User: Which surface does this 63-residue minibinder cover on ADP-ribose pyrophosphatase YjhB, a NUDIX enzyme from Actinomycetes?

Target: MRAKKQRVAAYGVCINDDDEILLARWIGPKGKRWILPGGGIDHGEHPYDGVIREVEEETGYTVEVLRLLGIDSEFREEPDRDYHALRIMYEVRIVGGELRNEVGGSTDLAQWFPVSEVGQLDRVPSLDTALGLYRTAPPAGILR

Starting binder: QTPEETAAAVARDARQNKGEDPFEVLLRYGEKYRFIFDEMEAIGALLGLTKEIDKYIEFDPFV

Structure prediction before any mutation:
């Protein structure tokens, strides 16, 4: 019987009035890729609180949650386990703090990008899913 | 090599490289030695890198 791992994470879509999105550069094994700021929730932590905590850690900004955008569910069969990521996507707004890079964590750079340029970035697929949720706001929070 | 021996080697190499981020060093070890996720988790825990490894597994299932 294969081991099974499930991870619950929360990510923030922060788009400013100039149509720029706040991203964090994730340190991956085959190079650095852009992600939404966010990450795994702590045991017992509501993803609402988790996204606020993770955005501050990775970008320096204090944010508030504006709305739930939806859920990205990814299942993979890994060599040693079945892996299932559930990503809770929120729209967030900056209420304080200042842009800074995380030191010693899983990301190393926080930066604004024009939304129109995101398609050119070396990025994770969940970023595209989150932008689709942001744009279409489907009632059940799923892109089909 | 045991997870403890690998963690020690990663920490040593990070120090010798002018304080290079131990997580980046661990990623290079994982690519070089083809670590599976259980190995990455064990070594990462010994180095205090659990959150970094969790995100590594979430987005990049293989090296």
């Amino acid at each position: 019987m294969r081991a099974k791992k499930q991870r619950v994470a929360a990510y923030g879509v922060c788009i400013n009035d100039d149509d720029e999105i706040l991203l964090a550069r994730w340190i991956g094994p085959k190079g650095k890729r852009w992600i939404l700021p966010g990450g795994g929730i702590d045991h017992g932590e509501h993803p609402y609180d988790g996204v606020i905590r993770e955005v501050e850690e990775e970008t320096g900004y204090t944010v508030e949650v504006l709305r739930l955008l939806g859920i990205d569910s990814e299942f993979r069969e890994e060599p040693d386990r079945d892996y299932h990521a559930l990503r809770i996507m929120y729209e967030v707004r900056i209420v304080g703090g200042e842009l800074r890079n995380e030191v010693g964590g899983s990301t190393d750079l926080a930066q604004w990008f024009p939304v129109s340029e995101v398609g050119q970035l070396d990025r994770v697929p969940s970023l595209d899913t989150a932008l689709g949720l942001y744009r279409t706001a489907p009632p059940a929070g799923i892109l089909r | 090599q045991t997870p403890e021996e690998t963690a020690a080697a990663v920490a040593r190499d990070a120090r010798q490289n002018k304080g290079e981020d131990p997580f980046e060093v661990l990623l290079r070890y994982g690519e070089k030695y083809r670590f599976i996720f259980d190995e990455m988790e064990a070594i990462g825990a010994l180095l205090g890198l659990t959150k970094e490894i969790d995100k590594y597994i979430e987005f990049d299932p293989f090296v």

Advisor: It covers several strands and their flanking loops. The target offers a hydrophobic patch (Y11, W26, I35, V124), basic side chains (K5, R7, R81, R87), and rims around P29, D80 and S106. The binder's fourth helix occupies the centre, while its second and third reach the rims. All structures and outcomes here are computed, with no experimental confirmation. Each design is compared with the incumbent, the best so far.

User: Binder D54 grazes target K5, R7 and Y83. Binder K55 lies against target W26 and I35, hydrogen-bonds to G38 and S106, and pairs with target E58. Does D54E+K55Q make association less stable?

Advisor: Yes, predicted association is far less stable, with no reliable placement. Glutamine cannot keep the lysine's salt bridge, a plausible cause, though D54E may contribute.

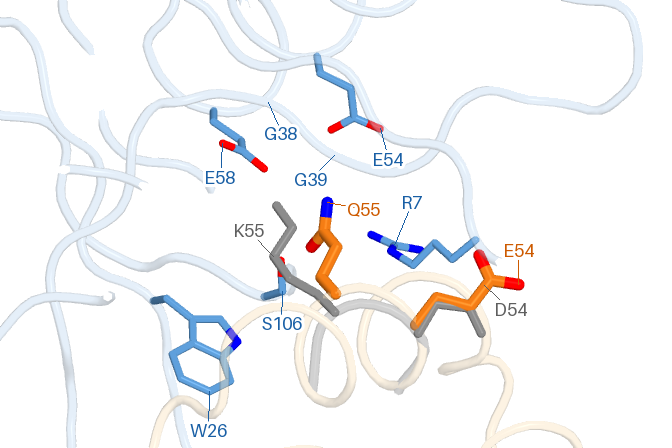
K55Q+D54E overlaid on the incumbent's pose, with old side chains gray, new ones orange, and target residues, including W26, G38 and E58, blue. In every panel, a dashed line is a polar contact in that particular model; the text counts only contacts that most of the models share.

User: Binder L27 rests on target G28 and P29, and binder E52 on target G105 and S106. Does L27F+E52D bind more tightly than the incumbent?

Advisor: No, modelled binding is much weaker, and the binder's position is uncertain. A bulkier ring or a shorter acid may fit these loops poorly.

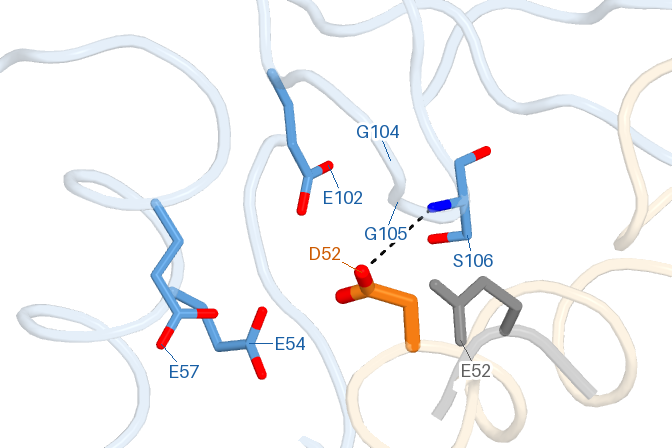
E52D with target G104, G105 and S106.

User: Binder K55 pairs with target E58, while binder I57 touches target Y83 and makes a backbone hydrogen bond with R76. Does K55W+I57E lose affinity?

Advisor: Yes, predicted affinity falls sharply, leaving no dependable contacts. Tryptophan removes a positive charge and may crowd the site, while glutamate replaces a hydrophobic side chain.

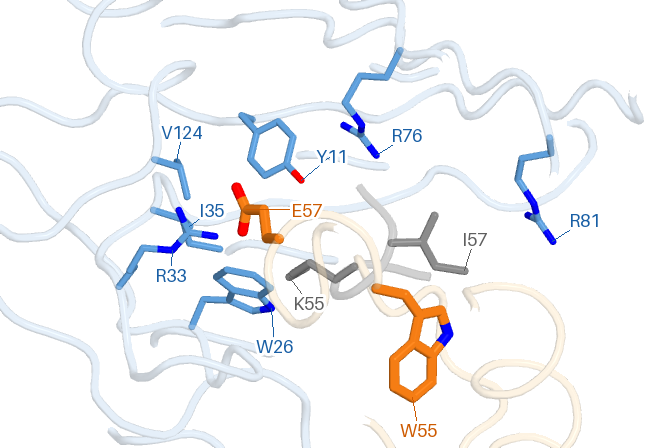
K55W+I57E overlaid on the incumbent's pose, with target W26, I35 and R76.

User: How does L27V+E52N affect recognition, given that the old residues touch the target's P29 and S106 loops?

Advisor: Recognition is predicted to suffer badly. No clear arrangement emerges, so contacts cannot say which mutation is responsible.

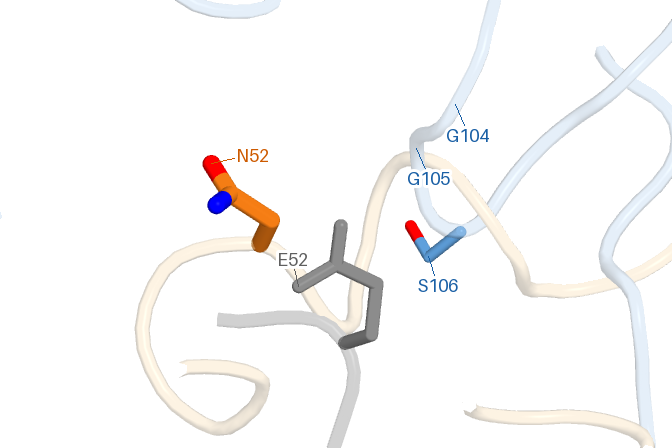
E52N overlaid on the incumbent's pose, with target G104, G105 and S106.

User: Binder D21 only brushes target I27, and binder D54 sits loosely by target K5 and R7. Does D21K+D54E destabilise the association?

Advisor: Yes, the computed association is much less stable and has no settled geometry. Such light original contacts do not explain so large a loss.

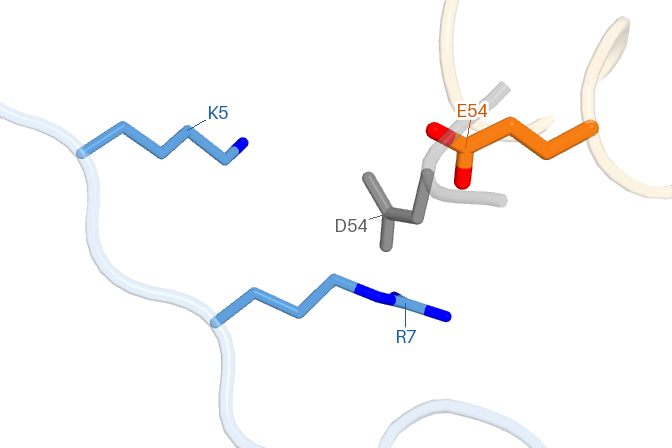
D54E overlaid on the incumbent's pose, with target K5 and R7.

User: Binder K51 forms a salt bridge with target D42 near R53, and binder D60 leans on target P29. Does K51E+D60I bind more tightly?

Advisor: No, binding is expected to be far weaker, with no trustworthy pose. The reversed charge may repel target D42, although D60I is not tested separately.

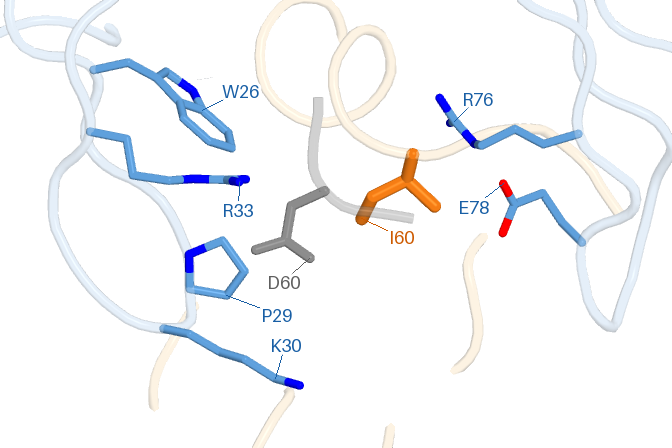
D60I overlaid on the incumbent's pose, with target P29, K30 and R76.

User: Binder L27 touches target G28 and P29. Binder F37 lies against target E78 and R81, with a backbone hydrogen bond to D80. Does L27V+F37A lose affinity?

Advisor: No, it gains a great deal of predicted affinity and becomes the incumbent. V27 has no lasting contact, and A37 only skims target E78 and R81. Binder F23 now reaches target S106, binder D54 pairs with target K5, and binder K55 gains a backbone bond with target W26, while a few rim contacts disappear. Less bulk may let the helices reseat. L27V also appears in a much poorer design, so its companion mutation seems to matter.

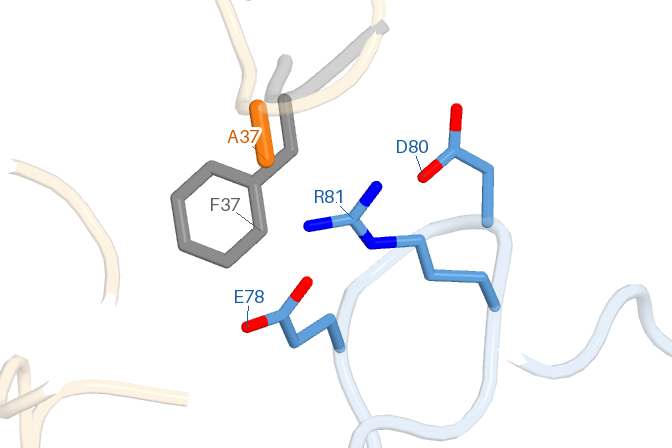
F37A with target E78, D80 and R81.

User: Binder F23 touches target I27, G105 and S106. Binder E58 bridges target R7 and R87 and hydrogen-bonds to Y11. What does F23Y+E58L do to recognition?

Advisor: Modelled recognition suffers severely, and the binder cannot be placed reliably. Leucine cannot replace a carboxylate between two arginines, making E58L the likelier cause, though the pair does not isolate it.

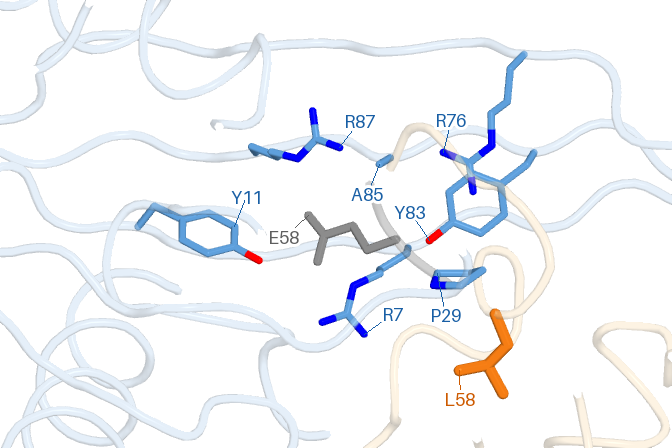
E58L overlaid on the incumbent's pose, with target R7, Y11 and R87.

User: Binder D21 now grazes target G104, and binder Y56 covers target I27, G28 and P29. Does D21M+Y56H make association less stable?

Advisor: Yes, predicted stability drops steeply, with no well-defined complex. Histidine's smaller, more polar ring may cover that loop poorly, and methionine's share is unknown.

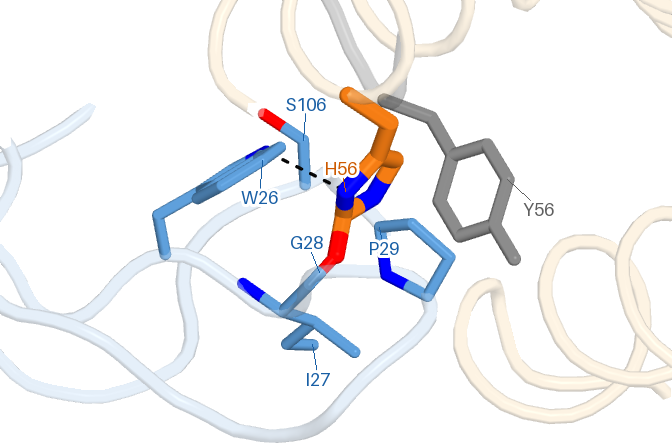
Y56H with target I27, G28 and P29.

User: Binder E41 forms salt bridges with target K5 and R81, and binder I57 has a backbone bond with target R76. Is E41Y+I57E a tighter binder?

Advisor: No, computed binding is far weaker and the new contacts are unresolved. Losing the bridging acid could explain it, but I57E is also common to two poor designs.

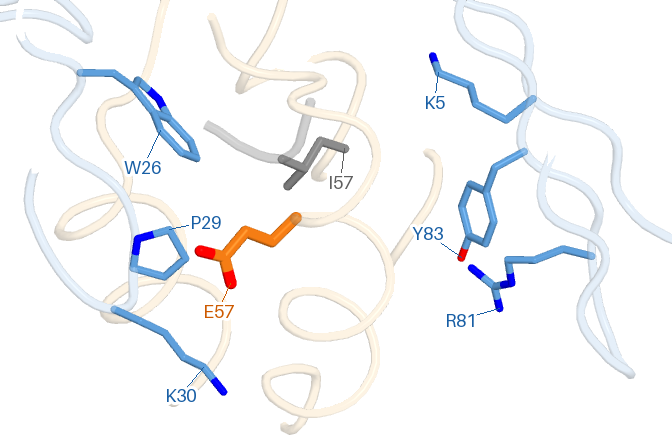
I57E with target K5, R81 and Y83.

User: Binder Y56 lies along target I27 to P29, while binder F62 has no persistent partner. Does Y56F+F62L lose affinity?

Advisor: Yes, predicted affinity is lost, though less drastically. F56 keeps only target P29, and L62 remains unengaged. Binder V27 and F59 gain contacts, but binder F23 leaves target I27, and the links from binder D54 to target K5 and from binder K55 to the backbone-mediated bond at target W26 lapse. The tyrosine hydroxyl may help seat the ring, although F62L could also matter.

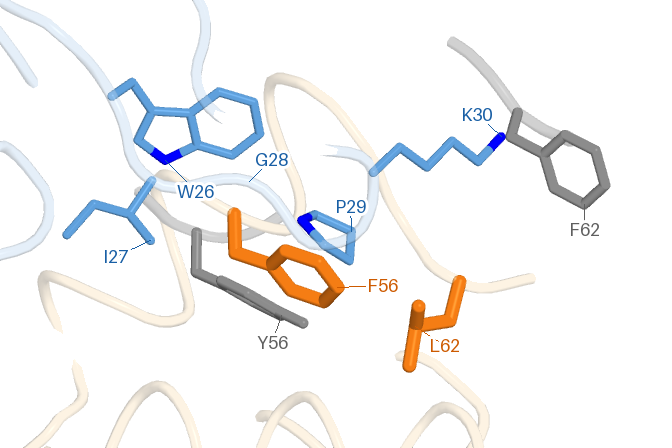
Y56F+F62L with target I27, G28 and P29.

User: With binder E41 bridging target K5 and R81, and binder F62 largely free, how does E41D+F62W affect recognition?

Advisor: Recognition looks far worse in the prediction, which gives no firm pose. Aspartate may be too short to span both partners, or tryptophan may be hard to accommodate.

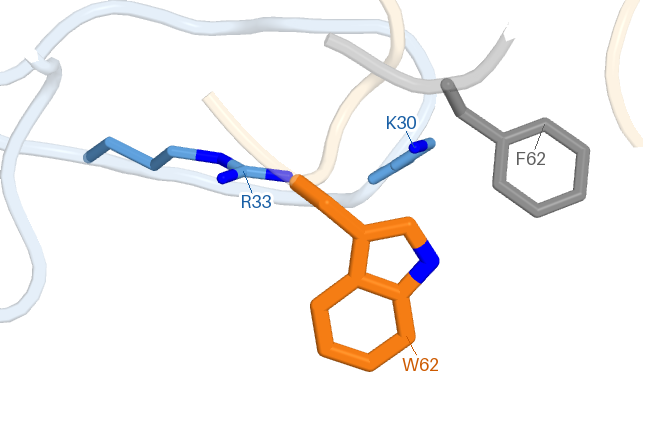
F62W overlaid on the incumbent's pose, with target K30 and R33.

User: Binder E52 has a backbone bond with target S106, and binder F59 nestles among target Y11, W26, I35, R87 and V124. Does E52L+F59I destabilise the complex?

Advisor: Yes, it is predicted to be much less stable, with an uncertain arrangement. Isoleucine probably fills that aromatic pocket less well, though every design that replaces binder E52 also fares badly.

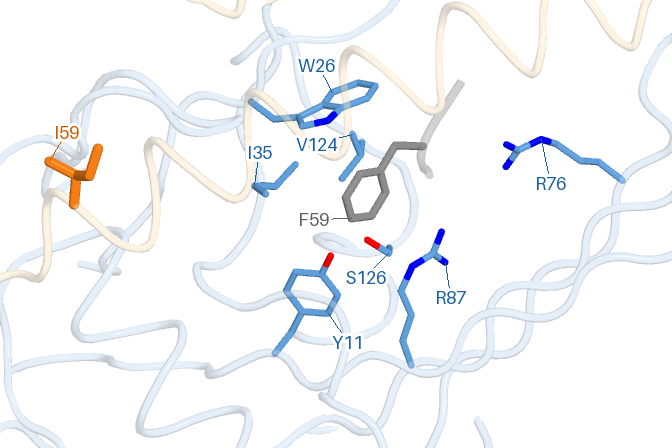
F59I overlaid on the incumbent's pose, with target Y11, W26, I35 and V124.

User: Binder E41 pairs with target K5 and R81, while binder K55 reaches target E58 and the G38 backbone. Does E41D+K55I bind more tightly?

Advisor: No, expected binding is far weaker, without a credible placement. Isoleucine lacks the amine behind both lysine interactions, and the shortened acid may add to the cost.

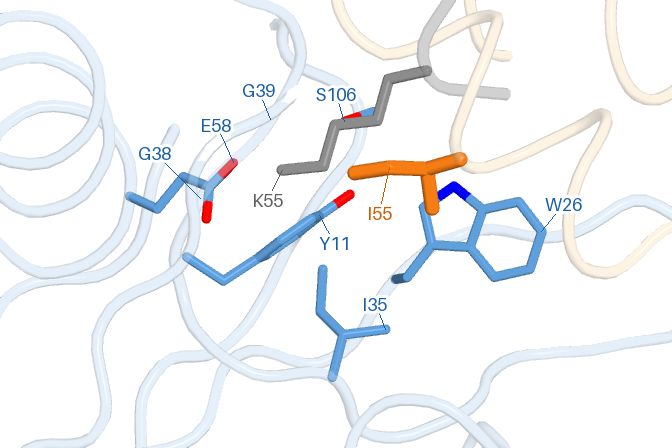
K55I with target W26, G38 and E58.

User: Binder F23 sits against target I27, G105 and S106, and binder D60 against target P29 and K30. Does F23Y+D60T lose affinity?

Advisor: No, predicted affinity rises greatly, making this the incumbent. Y23 hydrogen-bonds to the target's I27 backbone while still touching I27 and S106. T60 keeps target P29 and adds a backbone bond with R76. Binder E31 also pairs with target K30, though binder D54 loses target K5. The added hydroxyl at 23 plausibly anchors the rim, but either mutation could drive the gain. The result also points to E58L as the problem in F23Y+E58L.

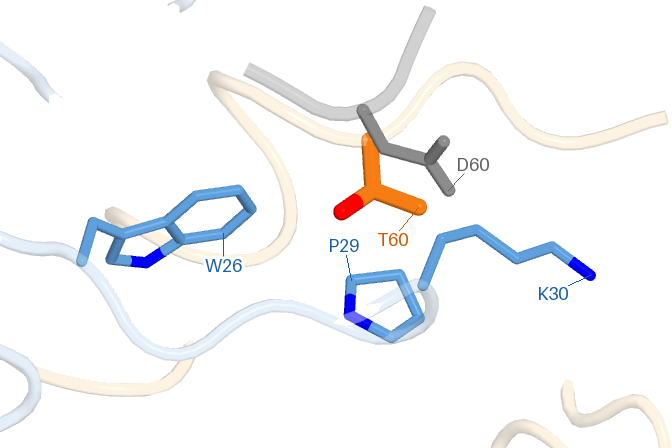
D60T with target W26, P29 and K30.

User: Binder D21 lightly touches target G104 and G105, and binder I36 rests on target D80. What is the effect of D21T+I36N on recognition?

Advisor: Predicted recognition improves, and both mutations carry forward. T21 only brushes target G104, while N36 hydrogen-bonds to target D80, which loses its backbone bonds with binder A37 and D38. An amide probably suits that carboxylate better than a hydrocarbon does, although D21T may contribute.

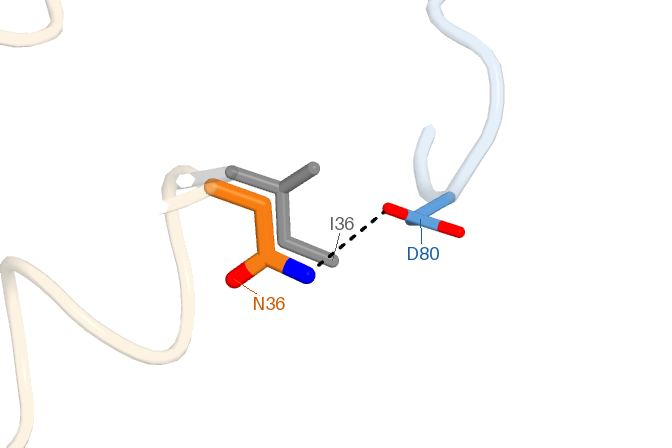
I36N with target D80.

User: Binder E31 pairs with target K30, and binder F62 now lies against target E78 with a backbone bond. Does E31Y+F62K make association less stable?

Advisor: No, modelled stability is about the same, so the incumbent stays. Y31 rests on target P29 and K30, and K62 keeps both E78 interactions. New packing may offset the lost salt bridge and the backbone bonds lost at binder F59 and T60.

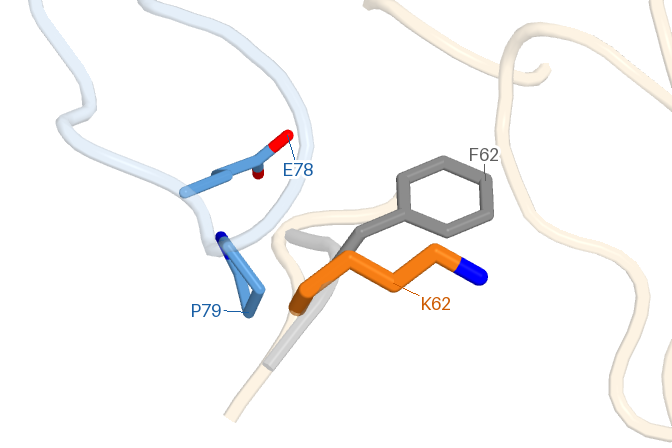
F62K with target E78 and P79.

User: Which design is best overall?

Advisor: The one carrying D21T+F23Y+L27V+I36N+F37A+D60T, which has a confidently modelled interface and is predicted to bind far better than the start.

Its sequence: QTPEETAAAVARDARQNKGETPYEVLVRYGEKYRFNADEMEAIGALLGLTKEIDKYIEFTPFV

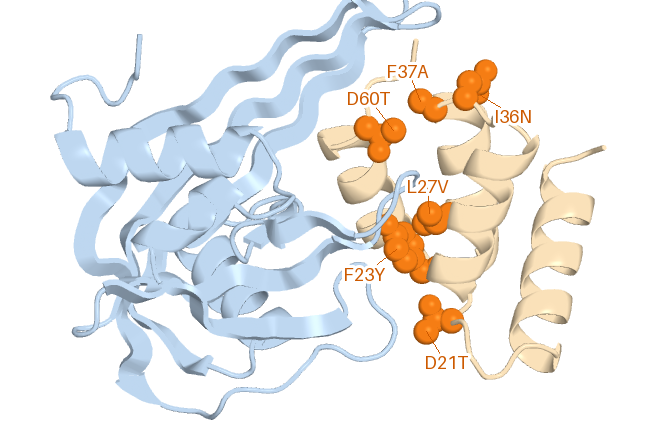
The final complex, with the target pale blue, the binder pale orange, and side chains that differ from the start as orange spheres.

User: What does this target want from a binder?

Advisor: Mutations come in pairs here, so individual preferences are inferences. At the centre, the predictions favor lysine at binder position 55 to reach target E58 and G38, glutamate at 58 for target R7, R87 and Y11, and phenylalanine at 59 in the hydrophobic patch. Around these, they favor glutamate at 41 for target K5 and R81, lysine at 51 for target D42, and keeping binder E52, D54, Y56 and I57.

At the rims, they favor tyrosine at 23 by the target's I27 backbone, asparagine at 36 by target D80, threonine at 60 by target P29, and smaller side chains at 27 and 37. Binder positions 31 and 62 tolerate at least tyrosine and lysine together. The changes to avoid are those that neutralise, reverse or shorten the charged anchors at 41, 51, 55 and 58, or shrink the aromatic side chains at 56 and 59.